Picture a phenylalanine on a strand, its ring available for packing and its backbone free to make hydrogen bonds. It belongs to our target, a two-component response regulator from Buchnera aphidicola, and our binder is an antibody Fv. All structures here are models, and the effects on binding are estimates that no experiment has tested.

Here is the target: MTELITLNLLGLRCPEPLMVLRKNIRSLKEGQIIRVLTDDFSSTRDIKIFCHFMKHILLSFSIKKIPYQYIIKIGKIII

And here is the starting binder: VH: EVQLVESGGGVVQPGGSLRLSCVASGFSISGYDFNWVRQAPGKGLEWVAFVDDLGDRKYYAESVRGRFTISRDDSKNTVFLQMDSLRPEDTAIYYCAKPYHDEEIYTLFSPLDHWGQGTLVTVSS VL: QSALTQPASVSGSPGQSITISCTGTSSDIGFNDYVSWYRQHPGEAPKAIIFDASKRPSGISNRFSGSKFGNTASLTISGLQAEDEADYYCAARNTDVELLFGGGTKVTVL

The predicted pose of the binder on its target:
Amino acid sequence: MTELITLNLLGLRCPEPLMVLRKNIRSLKEGQIIRVLTDDFSSTRDIKIFCHFMKHILLSFSIKKIPYQYIIKIGKIII
Amino acid sequence: EVQLVESGGGVVQPGGSLRLSCVASGFSISGYDFNWVRQAPGKGLEWVAFVDDLGDRKYYAESVRGRFTISRDDSKNTVFLQMDSLRPEDTAIYYCAKPYHDEEIYTLFSPLDHWGQGTLVTVSS
Amino acid sequence: QSALTQPASVSGSPGQSITISCTGTSSDIGFNDYVSWYRQHPGEAPKAIIFDASKRPSGISNRFSGSKFGNTASLTISGLQAEDEADYYCAARNTDVELLFGGGTKVTVL
């Protein structure tokens, strides 16, 4: 398992997980790979949509058990 | 029974175009990513293209980027590969392949669990 | 653009065990456990024989086993039989979503 920077969003409920994710990504670099942890069931759809529109690569996710995990490769950050 | 059947291969001159089809049966392609993988005569396997389950994310090998386009039509249970500006080095058997699916774990890294029989593309003058 | 390295050929006598290596980098083989192996008999499409580094799909003989350590995956065929004579390919997708294959290993049963 490759060591990754982990963004812990446990305890947050919709819409907070996505808001915090968006905020934290602004300080990251293109190509950086992060792990995101949530326990909000609605996060899967929101994170998939977010990555699609913001051009981040959702490499994988697991909702088999809490915490839900998302592995994201950061794309080009447009300001 | 899960089946993938490719068609549309043939002989074409350099600079020409072909469109390959991959028709699935025994399951709905909705919810699955798809890949094209090719094999030149006497050579190894080479990945060509990827399309995700929604048809939004598409990735291509460097050797074909800008010339090939992968697409899907879920209402026809079919995946396509549009090949333009064909070169002799594109001569190969083209396979359609899908990864396994897990409702709780999605990953772009999933191995290819089903392959079609392939369709032959020959690019020569 | 093959980034995975396999031996070109491996041979063994019936009943013996052989091992095929597959070496990549930390951005593919070493990134996770999603390494797969495919067997291809002449004139046929490839068939998955190992996925997730060590798991056998349904219908694959337990004579096939796989392992991974660091950036190297291994496929072992025990109790070698004539039907095992084929080409074998390892594969891993890298973090740029490129699916990398090894160059293939021709297995010969002597």

Numbering runs sequentially along each chain, and binder residues are marked VH or VL. Our phenylalanine is target F61. CDR-H3 lies alongside it, with VH E104, Y106 and L108 pairing backbone to backbone with target I63, F61 and L59. CDR-H2 reaches target K48, H52 and L58, while the light chain covers target I33, I57 and K73. We compare each variant with the reference, the best design so far, beginning with this one.

## Variant 1

VH I105L with VL S26Y is predicted to weaken binding. The leucine still packs on target S62 and adds K64, while the tyrosine, at a previously idle CDR-L1 position, hydrogen-bonds to target T2. VH D102 even gains a salt bridge to target K64. These added contacts leave the decline unexplained.

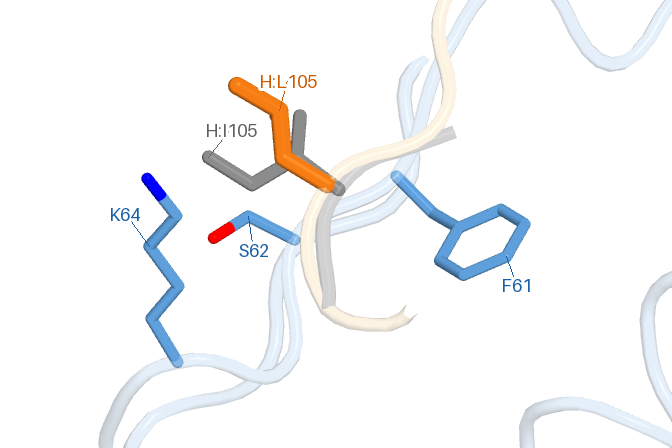
VH I105L near target F61, S62 and K64, with the old side chain gray, the new one orange and target residues blue. Throughout, dashed lines are the polar contacts of just the one model drawn; the discussion ignores those that don't recur across predictions.

## Variant 2

VH L54G with VL T95S, compared with the reference, produces much looser predicted binding. In CDR-L3, serine keeps the backbone hydrogen bond to target K73 but, lacking threonine's methyl group, stops packing on I33. VH 54 has no steady contact either way, though glycine may loosen its loop. VH I105 also leaves target S62.

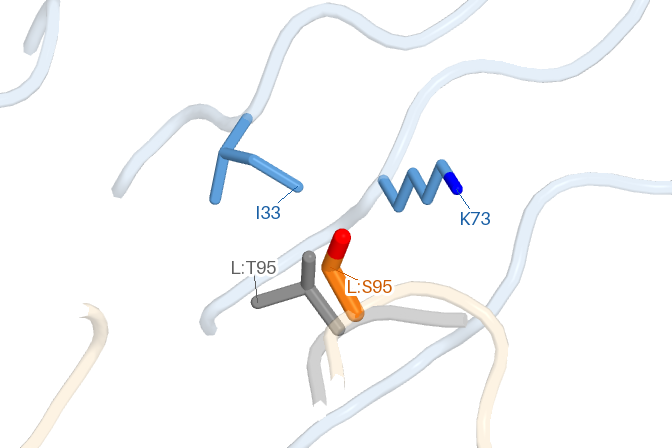
VL T95S beside target I33 and K73.

## Variant 3

Applied to this binder, VH Y106I with VL F31S is predicted to be strongly detrimental. Isoleucine preserves both backbone pairing and packing with target F61. In CDR-L1, however, serine gives up the ring's contact with target I33 and only grazes M1 and T2. Uncovering that hydrophobic side chain is a plausible cost, though either edit could contribute.

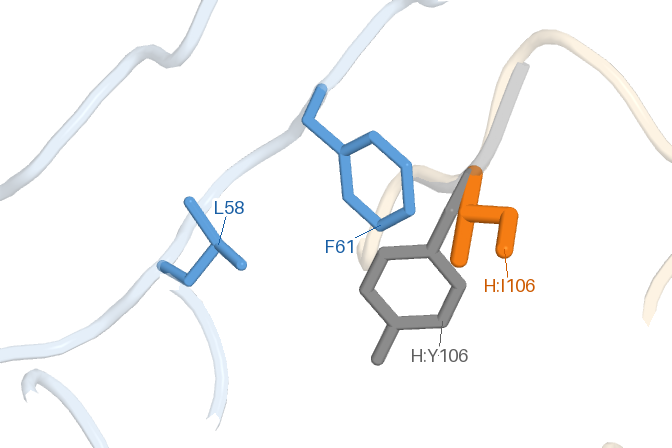
VH Y106I beside target L58 and F61.

## Variant 4

VH D56G with VH I105R weakens modeled binding. Aspartate packed on target H52 in the helix, and glycine hardly reaches it. Isoleucine packed on target S62, whereas arginine merely brushes F61, S62 and K64, perhaps discouraged by that lysine's like charge.

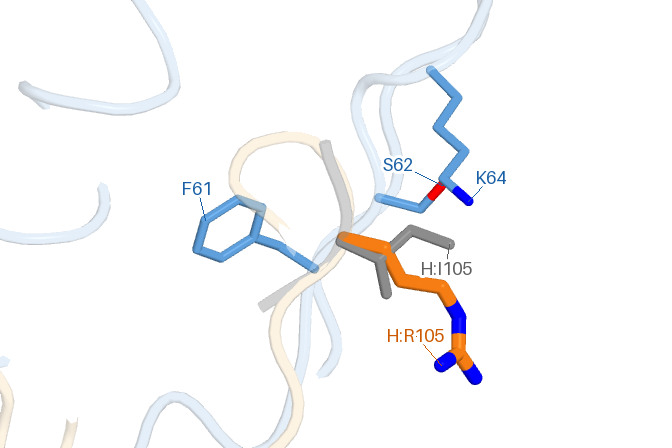
VH I105R near target F61, S62 and K64.

## Variant 5

With VH D56A and VL F31W, we expect much looser binding than the reference. Alanine still packs on target H52 and tryptophan on I33, and VH L54 picks up target K48. But VL T95 loses target I33, and VH T107 loses target S60. The larger ring may be unsettling its neighbors.

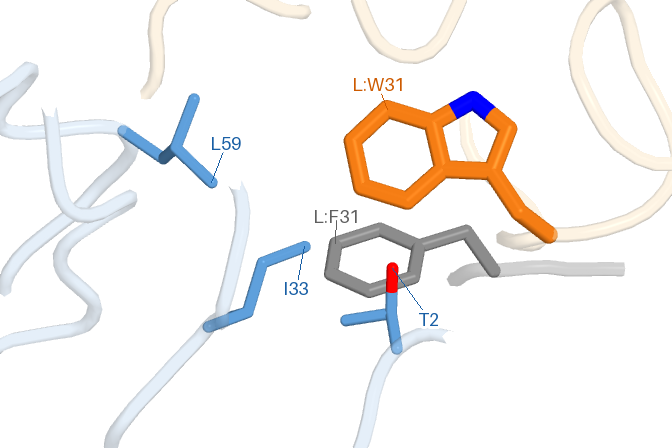
VL F31W near target T2, I33 and L59.

## Variant 6

VH L54Y with VL T95Y is predicted to be detrimental. The VH tyrosine makes a new contact with target H52, and nearby VH D56 and R57 gain hydrogen bonds to that residue. The VL tyrosine keeps target I33 and K73 and adds L59. Against all this, VH T107 loses target S60, so the extra bulk may come at the expense of fit along the strand.

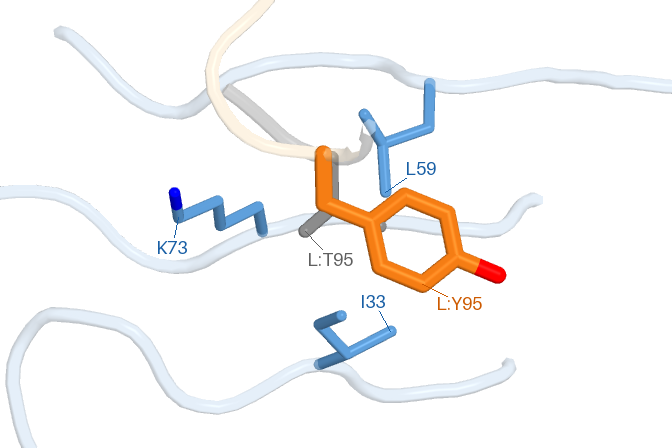
VL T95Y among target I33, L59 and K73.

## Variant 7

VH E104D with VL T95V weakens predicted binding. The shorter acid keeps its backbone bond to target I63 and its packing on I63 and K64. Valine, shaped like threonine but without the hydroxyl, holds on to target I33 and K73. The contacts offer no clear explanation.

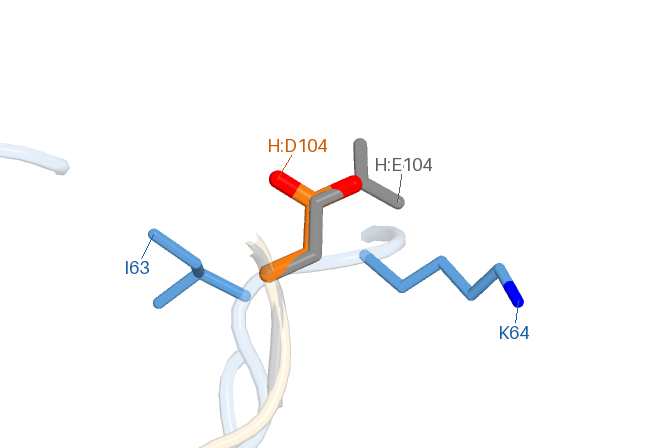
VH E104D beside target I63 and K64.

## Variant 8

Together, VH E104Y, Y106H and L108V produce tighter predicted binding than the reference. All keep their backbone pairing and packing along target I63, F61 and L59. VL T95 gains a hydrogen bond to target K73, while VL V97 loses target I57.

Tyrosine may cover target I63 and the aliphatic stem of K64 better than glutamate does, and beta-branched valine generally suits a strand, but we cannot separate their contributions. All three edits go forward into the new reference.

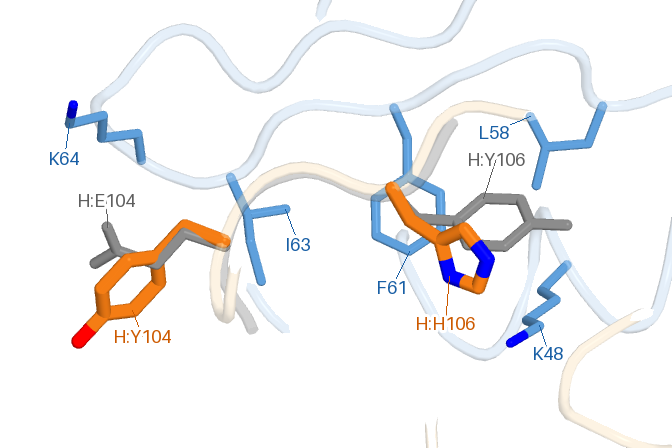
VH E104Y and Y106H with target K48, L58, F61, I63 and K64.

## Variant 9

Applied to this new reference, VH Y59L, VH T107M and VL D96S are predicted to be severely detrimental. Previously, the tyrosine grazed target I57, the threonine packed on S60 and the aspartate formed a salt bridge with K73. Now the model cannot place the binder reliably. Serine removes the charge and methionine replaces a compact strand residue, so either is a reasonable suspect.

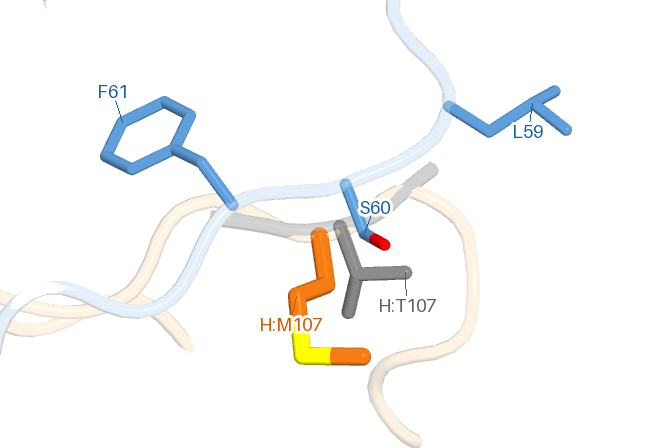
VH T107M near target L59, S60 and F61.

## Variant 10

VH Y59H, VH I105L and VL F31Y greatly weaken modeled binding. Histidine loses the faint touch on target I57, leucine keeps S62, and tyrosine packs on L4 as well as I33. The whole binder shifts, gaining contacts at target I57 and S60 but breaking the salt bridge from VH D53 to target K48 and the hydrogen bond from VL T95 to target K73. Even conservative edits can add up to a different pose.

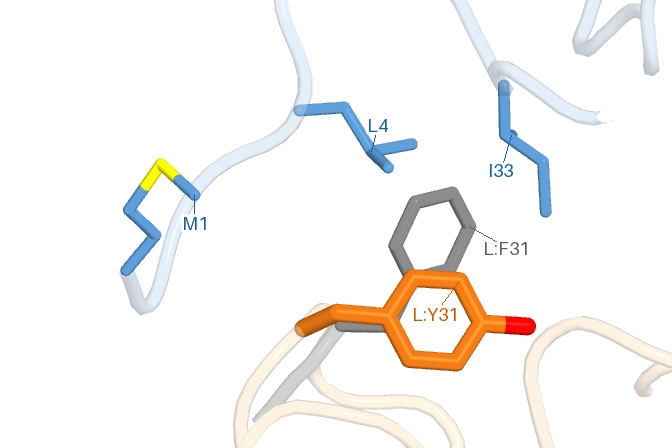
VL F31Y near target M1, L4 and I33, with the old binder laid onto the new pose.

## Variant 11

VH Y104F, VL F31L and VL N32Y give much looser predicted binding than the reference. Phenylalanine preserves the contacts with target I63 and K64. In CDR-L1, leucine leaves target I33 and scarcely reaches M1, while position 32 trades target M1 for I71. As with serine at VL 31, losing I33 may be part of the cost.

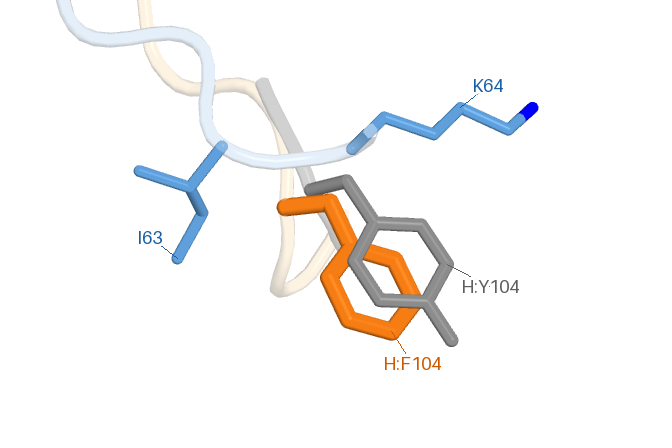
VH Y104F beside target I63 and K64.

## Variant 12

VH L54Q with VH H106Y is predicted to be beneficial. The restored tyrosine pairs with and packs on target F61 as histidine did, perhaps with a broader ring surface. Leucine only brushed target K48, and glutamine makes no steady contact, so a polar residue may be more comfortable there. Notice that the gain comes despite losing the salt bridge from VH D53 to target K48. Both edits join the reference.

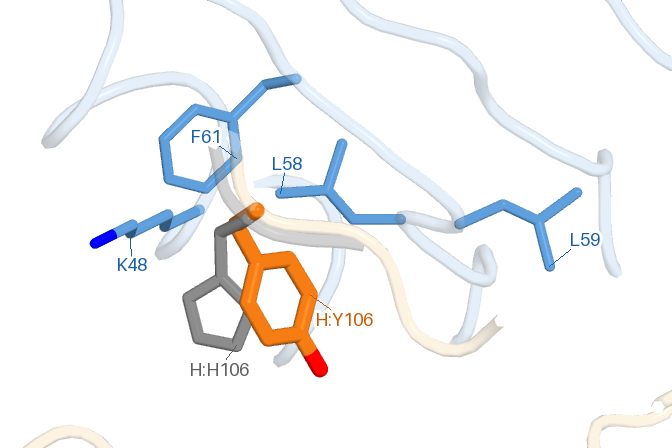
VH H106Y with target K48, L58, L59 and F61.

## Variant 13

VH I105L with VL T95I sharply weakens predicted binding. In the reference, VH I105 packs on target S62, while VL T95 packs on target I33 and K73 and hydrogen-bonds to the latter. The variant has no dependable pose to inspect. Isoleucine removes a hydroxyl and adds bulk at VL 95, but VH I105L has also accompanied earlier losses.

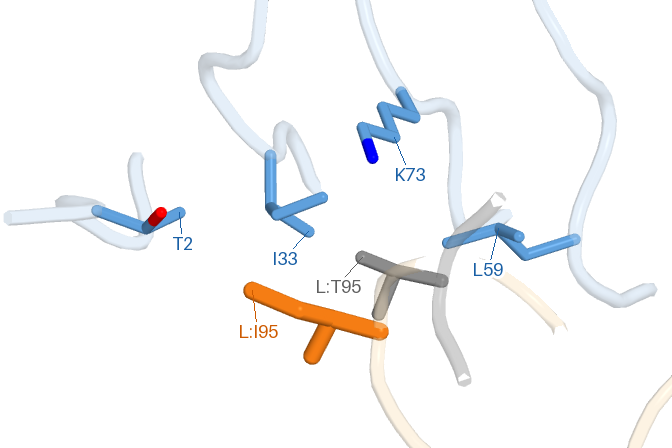
VL T95I near target T2, I33, L59 and K73.

## Variant 14

Against the reference, VH Y104G with VH T107K produces far looser modeled binding. Glycine keeps the backbone bond to target I63 but loses the packing on I63 and K64. Lysine still packs on target S60 without threonine's hydrogen bond. Among wider rearrangements, VH F109 leaves target L59, and VL T95 loses its hydrogen bond to target K73. Backbone pairing alone seems insufficient.

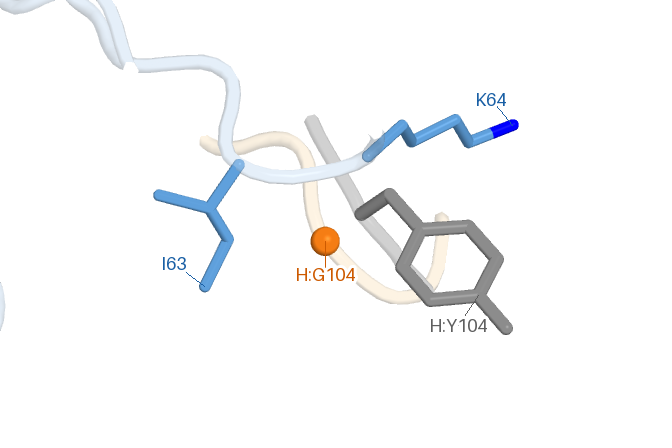
VH Y104G beside target I63 and K64.

## Variant 15

VH Y106Q, V108N and F109S are predicted to be highly detrimental. The original side chains cover target F61 and L59, and with polar replacements the model finds no convincing placement. The likely reason is the loss of hydrophobic packing along the strand, though we cannot single out one edit.

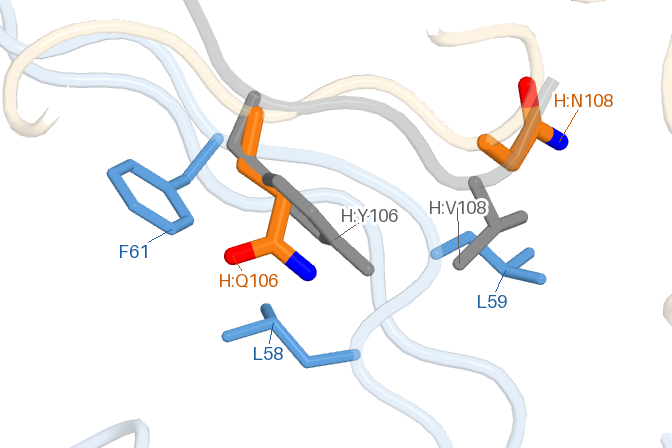
VH Y106Q and V108N near target L58, L59 and F61.

## What this target wants

Our best design is variant 12, which carries VH L54Q, E104Y and L108V. It has a confidently modeled interface and is predicted to bind better than the start.

Here is its sequence: VH: EVQLVESGGGVVQPGGSLRLSCVASGFSISGYDFNWVRQAPGKGLEWVAFVDDQGDRKYYAESVRGRFTISRDDSKNTVFLQMDSLRPEDTAIYYCAKPYHDEYIYTVFSPLDHWGQGTLVTVSS VL: QSALTQPASVSGSPGQSITISCTGTSSDIGFNDYVSWYRQHPGEAPKAIIFDASKRPSGISNRFSGSKFGNTASLTISGLQAEDEADYYCAARNTDVELLFGGGTKVTVL

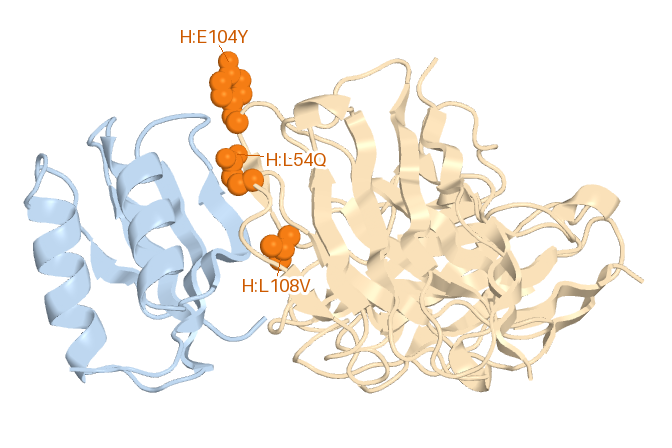
The final complex, with the target pale blue, the binder pale orange and side chains that differ from the start as orange spheres.

The predictions favor a CDR-H3 that pairs with the target's strand and covers its side chains. That means tyrosines at VH 104 and 106 against target I63, K64 and F61, and hydrophobic VH V108 and F109 over target L59. Between them, beta-branched VH I105 and T107 meet target S62 and S60.

On the light chain, they favor phenylalanine at VL 31 against target I33, a small hydroxyl-bearing threonine at VL 95, and aspartate at VL 96 opposite target K73. In CDR-H2, VH D56 and R57 stay against target H52 and L58, while the salt bridge to target K48 appears dispensable.

Since the edits always come in groups, these preferences are inferences. They argue against stripping hydrophobic cover from the strand, resizing VL 31 or 95, and trusting an edit simply because it adds contacts.